Biochemist: How does a binder grip helices that mix greasy side chains with acids and arginines? It has to cover the hydrocarbon without stranding a charge away from water. Our target is a tetracyclin repressor-like C-terminal domain-containing protein from Planotetraspora silvatica, and our binder is a nanobody.

Target: MAGEAVLRKRFEQARDDGSLPEGVEPRVLATYVTALSQGIAVEAASGTPRADLDAMIDLALERLPWE

Starting nanobody: QVQLQESGGGLVQAGGSLRLSCAASGSIPYIILMGWYRQAPGKEREFVAGILSNGRALYADSVKGRFTISRDNAKNTVYLQMNSLKPEDTAVYYCAVNTNLAGYGGRLPPGEMDYWGQGTQVTVSS

Predicted structure:
Amino acid sequence: MAGEAVLRKRFEQARDDGSLPEGVEPRVLATYVTALSQGIAVEAASGTPRADLDAMIDLALERLPWE
Amino acid sequence: QVQLQESGGGLVQAGGSLRLSCAASGSIPYIILMGWYRQAPGKEREFVAGILSNGRALYADSVKGRFTISRDNAKNTVYLQMNSLKPEDTAVYYCAVNTNLAGYGGRLPPGEMDYWGQGTQVTVSS
């Protein structure tokens, strides 16, 4: 997906800057974030409560190596 | 599939305020990130502000403390309250949305956005 490729490039830049944790592969992380986003979309379409969707976003921001 | 319509632009004196709105319509998926970009003549389009579906907001350093972003998830609408406007804020302002976390990379500015509006002109006179 176009967004995944852009995210991969950003994570590669973060690795090159020293911002990405050791042992985290930019390609794999980008795929993981994209898959998570798709899963959130599926949960939303299935009627998962708003509070749970918000919590999933909070968890992703908290647990992923954004910086 | 998603159409974005900006409104609220115009001409204002330096120090003044404007409120931009952008409504999403059409076949609307779950929108994770909504935001605003701007492009001044002769310059690259730059990130202004974004807001995640959980309410977490992001701001470019140049607008922090002056601009406030908010969203109404029920209406799929994002707002930008622009206060203490400066001539340097003169630009076409674009609404943009992203349906995945790819737009939030942890580093500013956010990544590529999925859908873009047509833009609304904001002109700040000295």

Structural biologist: Every structure and binding verdict here is computed, not measured. Numbering runs sequentially along each chain, without an antibody scheme. Changes are always in the binder, and each variant is compared with the parent, the best design so far.

Biochemist: What about A102L+Y104D+G111E in CDR3? A102 rests on target G3 and L7, Y104 on L61 and W66, and G111 grazes V6.

Structural biologist: Predicted binding is about unchanged, so the parent stays. The pose shifts: D104 pairs with target R10, and L102 reaches I57 and takes over L101's backbone hydrogen bond to S37. E111 finds no steady partner. Gains and losses seem to cancel.

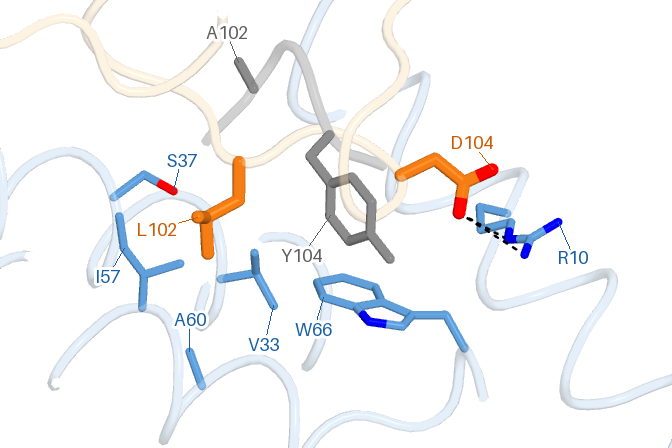
A102L and Y104D near target R10, S37 and I57, the old binder overlaid on the new pose, with old side chains gray, new ones orange and target residues blue. Only one of the repeated predictions is pictured each time, with dashes for its possible hydrogen bonds; some don't hold up in repeat predictions, and the text doesn't count them.

Biochemist: And Y30N+G106N+P109L? Y30, in CDR1, lies against target I40, A44 and L53, while G106 and P109 skim the R10 area.

Structural biologist: Predicted binding is reduced, and no reliable pose emerges. Small, polar asparagine probably covers that hydrophobic patch poorly, though the other changes may contribute.

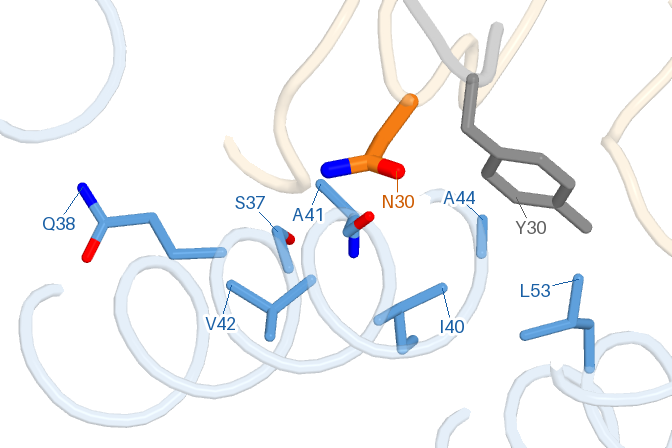
Y30N on the parent's pose, near target I40, A44 and L53.

Biochemist: L101F+A102Q+R107Q? L101 touches target I57 and its backbone hydrogen-bonds to S37; A102 meets G3 and L7, and R107 meets E67.

Structural biologist: This scores below the parent, with its placement uncertain. Larger side chains at 101 and 102 might crowd the loop.

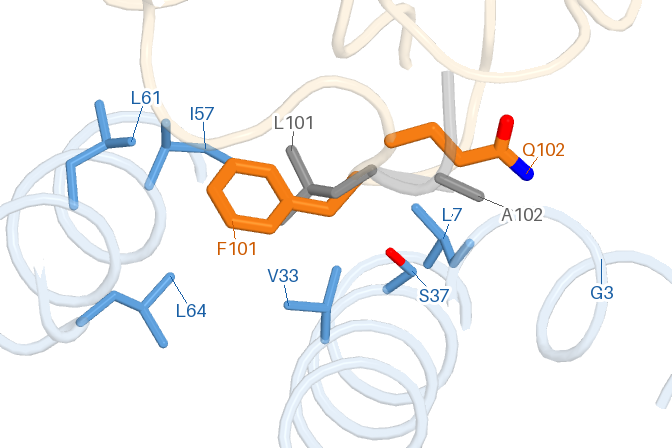
L101F and A102Q near target L7, S37 and I57.

Biochemist: N100D+G105A? N100 sits against target S37, and G105 brushes L7, R10 and W66.

Structural biologist: The pair is predicted to be neutral and is not kept. A105 and L101 now contact target W66, but D100 withdraws from S37, perhaps offsetting that.

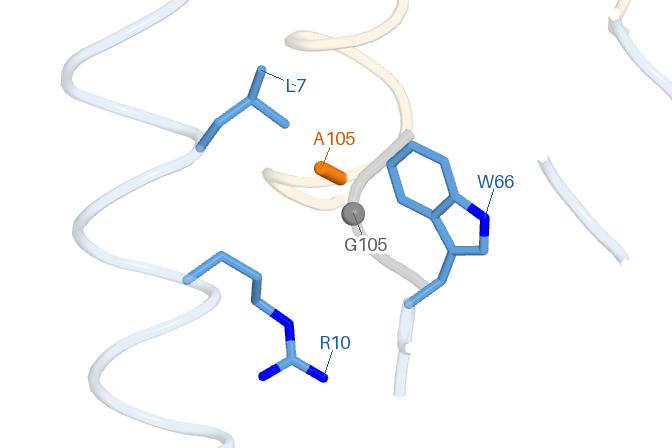
G105A near target L7, R10 and W66.

Biochemist: I32M+G106N+R107F? I32 contacts target S37 and I57, G106 lies loosely by R10, W66 and E67, and R107 touches E67.

Structural biologist: The modelled interaction gets weaker, without a dependable structure. G106N has now featured in two setbacks, so the loop may need glycine's flexibility there.

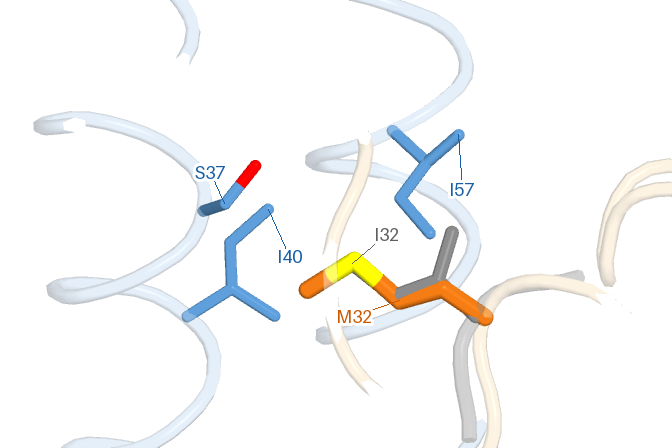
I32M near target S37, I40 and I57.

Biochemist: L52M+S53W+Y104W? In CDR2, L52 meets target L61 and S53 grazes R50, D54 and I57. Y104 lies on L61 and W66.

Structural biologist: The predicted effect is negative, and the pose is unresolved. Tryptophan may be too bulky at either position.

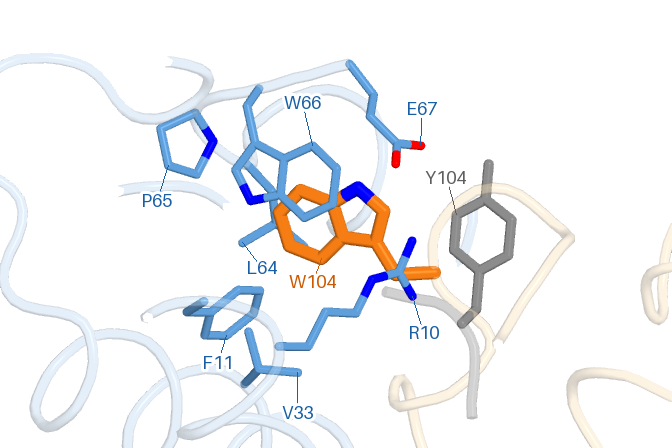
Y104W near target R10, L64 and W66.

Biochemist: S53G+N100R? That is the same lightly engaged serine, plus the asparagine against target S37.

Structural biologist: Predicted binding is improved, making this the new parent. G53 still only skims the target, R100 keeps the S37 contact, and L101 gains target I40 while binder N54 loses I57. The loops may settle better, but the contacts offer no clear explanation.

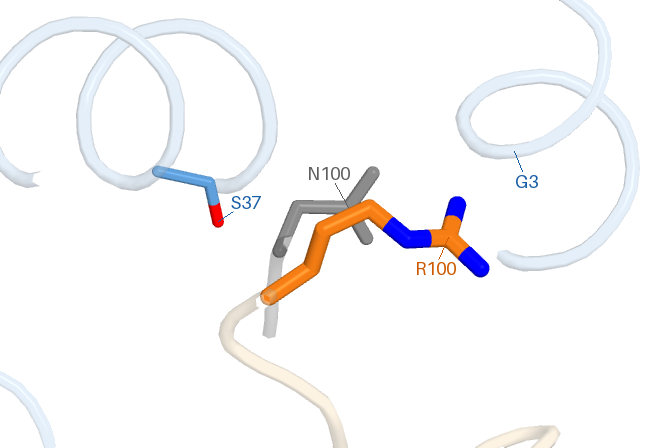
N100R near target G3 and S37.

Biochemist: Y30H+Y104R? Y30 now contacts target I40, A44, R50, L53 and I57, and hydrogen-bonds to D54's side chain and backbone. Y104 touches L61.

Structural biologist: It scores far below the parent and has no trustworthy pose. Histidine probably cannot span the patch and reach target D54, although either change could be responsible.

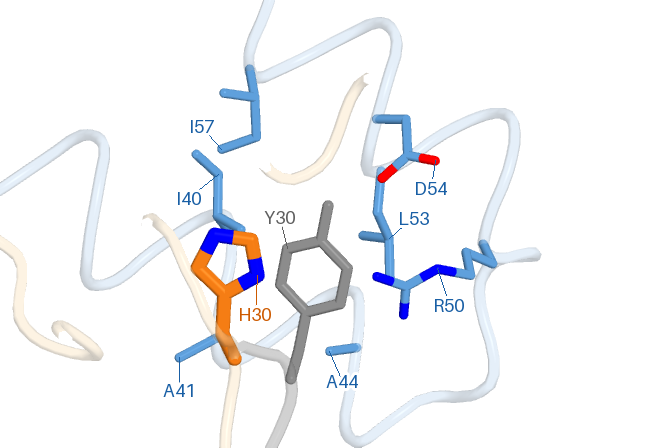
Y30H on the parent's pose, near target I40, L53 and D54.

Biochemist: Y30W+L108W+G111S? Besides that tyrosine, it replaces L108, against target F11 and W66, and G111, faintly touching R10.

Structural biologist: Predicted binding is greatly reduced, with no settled arrangement. Tryptophan at 30 remains aromatic but is wider and lacks the hydroxyl; at 108 it could crowd the target's rings.

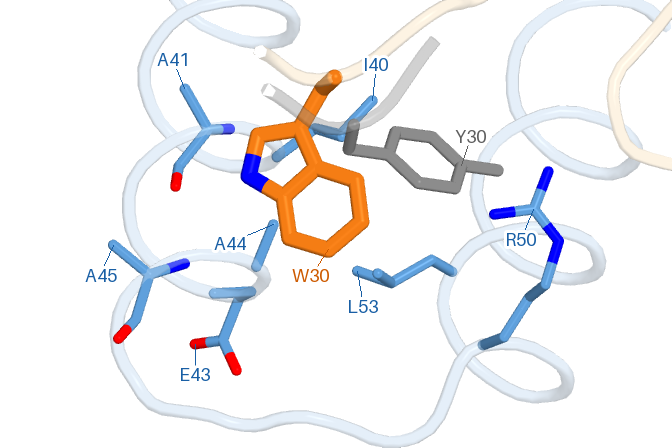
Y30W on the parent's pose, near target I40, A44 and L53.

Biochemist: N54R+A102M+Y104R? Binder N54 hydrogen-bonds to target D58, A102 only brushes L7, L61 and W66, and Y104 touches L61.

Structural biologist: The modelled interaction gets stronger, and all three carry forward. In a shifted pose, R54 lies along target D54 and A55 and forms a salt bridge with D58. M102 covers G3, V6 and L7, its backbone hydrogen-bonding to R10, and R104 rests on W66. Charge pairing and fuller hydrophobic coverage plausibly both help. Y104R is evidently tolerated here, casting more suspicion on Y30H earlier.

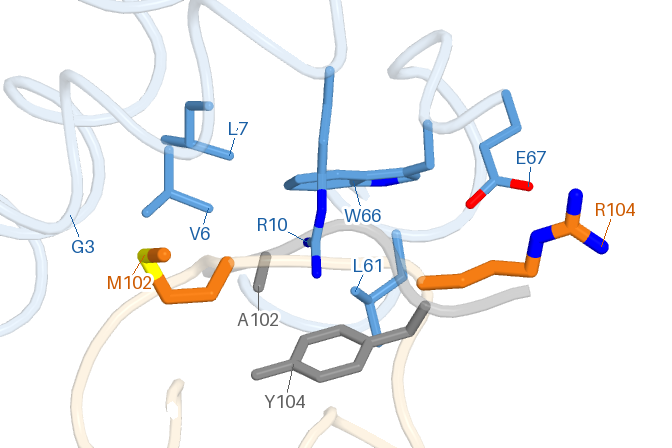
A102M and Y104R near target V6, L7, R10 and W66.

Biochemist: Y30L+L108D+E112S? Y30 still holds its patch and target D54, L108 grazes R10, and E112 touches V6 and pairs with R10.

Structural biologist: This is predicted to be strongly deleterious, and its position is uncertain. Leucine's side chain cannot hydrogen-bond and serine has no charge, so two polar anchors are probably lost together.

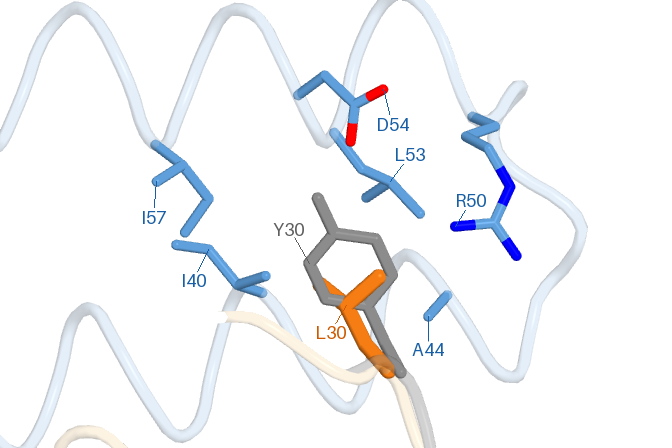
Y30L on the parent's pose, near target I40, L53 and D54.

Biochemist: L52N+G53Q? L52 leans on target L61, and G53 is just within reach of target D54.

Structural biologist: The predicted effect is sharply negative, leaving no credible pose. Asparagine is a poor partner for leucine, and position 53 may have little room, as S53W also suggested.

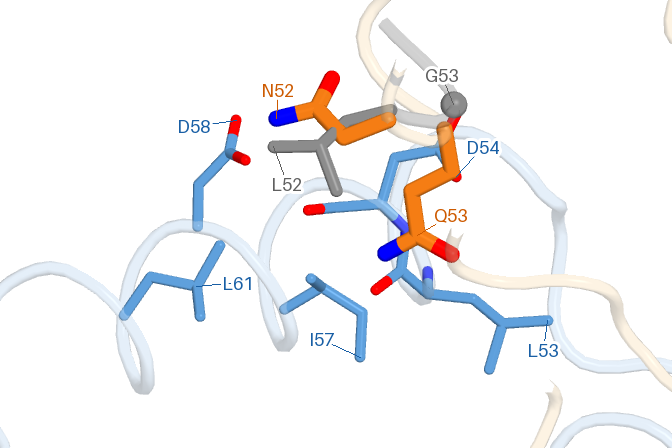
L52N and G53Q on the parent's pose, near target D54, I57 and L61.

Biochemist: R54G+M102E+E112D? R54 pairs with target D58, M102 covers G3, V6 and L7, and E112 engages V6 and R10.

Structural biologist: Predicted binding is reduced. G54 loses the salt bridge, and E102 leaves target V6 and L7, hydrogen-bonding to S37. D112 keeps R10 but not V6. A new pairing of binder R107 with target E67 apparently cannot compensate.

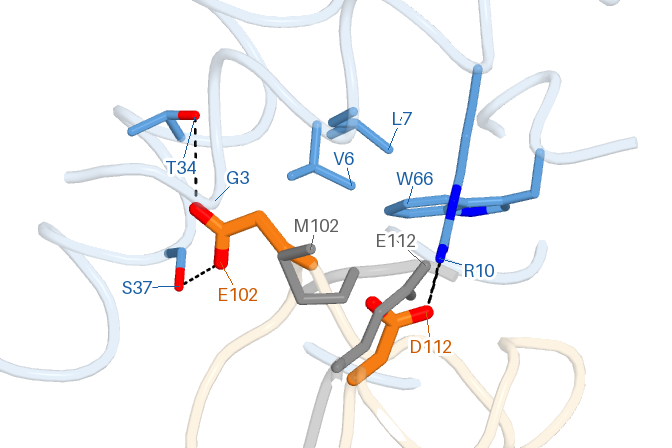
M102E and E112D near target V6, L7, R10 and S37.

Biochemist: R54N+G103V? That arginine lies along target D54, A55 and D58, while G103 skims R10, L61 and W66.

Structural biologist: The modelled interaction gets much weaker, with no firm placement. Earlier parents had a defined pose with asparagine at 54, so branched valine may be distorting CDR3, on top of the lost charge pair.

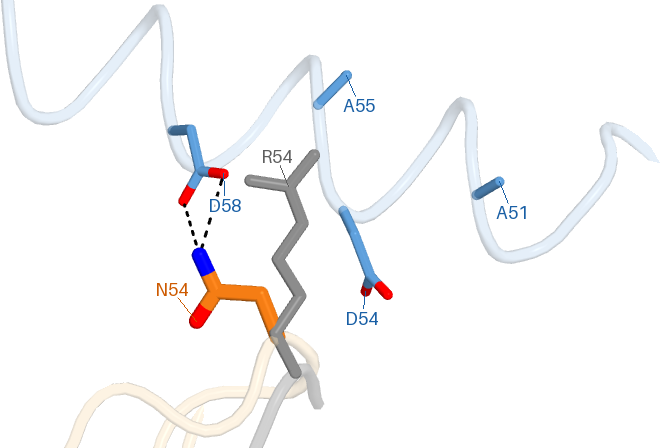
R54N near target D54, A55 and D58.

Biochemist: Y30V+L101G+G105R? Y30 is as before, L101 contacts target L36, I57 and A60 and bonds to S37, and G105 has no steady partner.

Structural biologist: It scores well below the parent, and no convincing complex forms. Shrinking both 30 and 101 likely strips away much of the hydrophobic contact.

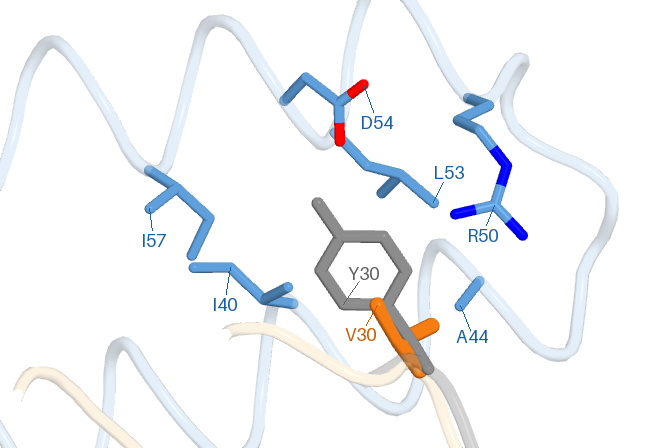
Y30V on the parent's pose, near target I40, L53 and I57.

Biochemist: L52Y+L58Y+M113I? Of these binder residues, only L52 steadily touches the target, at L61.

Structural biologist: The set is predicted to be beneficial and becomes the parent. Y52 spans target I57 and L61, while Y58 and I113 stay out of contact. Binder R56 gains salt bridges to target D58 and E62. L101 trades L36 and I57 for V33, and Y30 loses A44. The broader ring and new charge pairs may explain it, though no change is isolated.

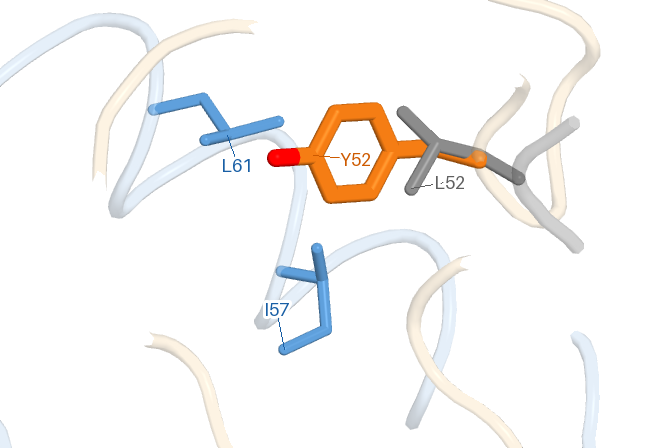
L52Y near target I57 and L61.

Biochemist: Y30R+I31Y? Y30 contacts target I40, R50 and L53 and bonds to D54; I31 has no lasting contact.

Structural biologist: Predicted binding is severely reduced, and the pose is undetermined. Arginine would put a positive charge beside target R50, on a patch that seems to prefer a ring.

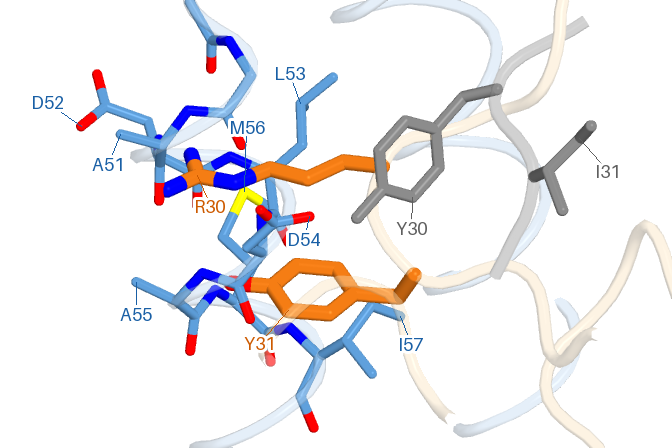
Y30R and I31Y on the parent's pose, near target R50, L53 and D54.

Biochemist: G105D+P109K? G105 grazes target L61, and P109 touches nothing consistently.

Structural biologist: The predicted effect is positive, so both are kept. K109 hydrogen-bonds to target Q13, while D105 has no steady partner. Y52 loses I57, and R54 lies less closely against D58 but keeps the salt bridge. Lysine's reach may help, as might altered loop shape.

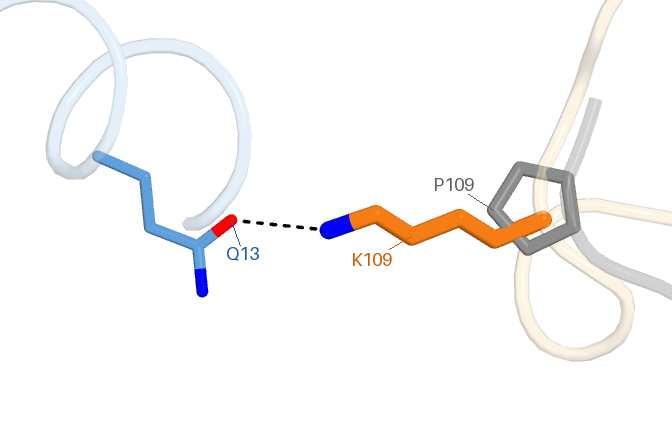
P109K near target Q13.

Biochemist: Y30D+R56K? Y30 sits on target I40, R50, L53 and I57 and bonds to D54, and R56 pairs with E62.

Structural biologist: The variant scores far below the parent, without a reliable pose. Lysine preserves the charge, so aspartate is the likelier cause, bringing an acid to a greasy patch near target D54.

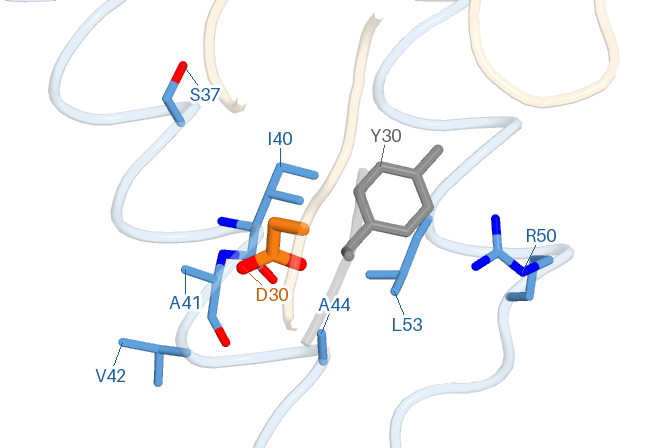
Y30D on the parent's pose, near target I40, R50 and L53.

Biochemist: Which design comes out best, and what does this target want?

Structural biologist: The one carrying L52Y+S53G+N54R+L58Y+N100R+A102M+Y104R+G105D+P109K+M113I scores far above the start, with a confidently predicted interface.

Final nanobody: QVQLQESGGGLVQAGGSLRLSCAASGSIPYIILMGWYRQAPGKEREFVAGIYGRGRAYYADSVKGRFTISRDNAKNTVYLQMNSLKPEDTAVYYCAVNTRLMGRDGRLKPGEIDYWGQGTQVTVSS

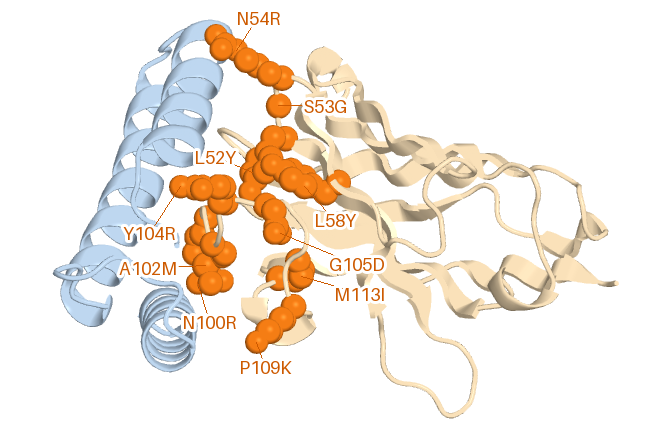
The final complex, target pale blue and binder pale orange, with side chains that differ from the start as orange spheres.

Structural biologist: The predictions favor tyrosine at binder position 30, covering target I40, L53 and I57 and hydrogen-bonding to D54. Every variant replacing it fares worse, though always alongside other changes. They also favor hydrophobic coverage nearby: binder I32 on target I57, Y52 on L61, L101 on V33 and W66, and M102 on V6 and L7. The backbones of those last two bond to target S37 and R10.

Around that, they favor long side chains with matched polar partners: binder R54 and R56 with target D58 and E62, E112 with R10, and K109 with Q13. Binder R104 rests on target W66 and bonds to the backbone of L61 and L64. With the caution that changes came in groups, the predictions argue against bulk at binder 53, replacing the glycines at 103 and 106, removing the charge at 54, and putting short polar or acidic side chains on the hydrophobic patches.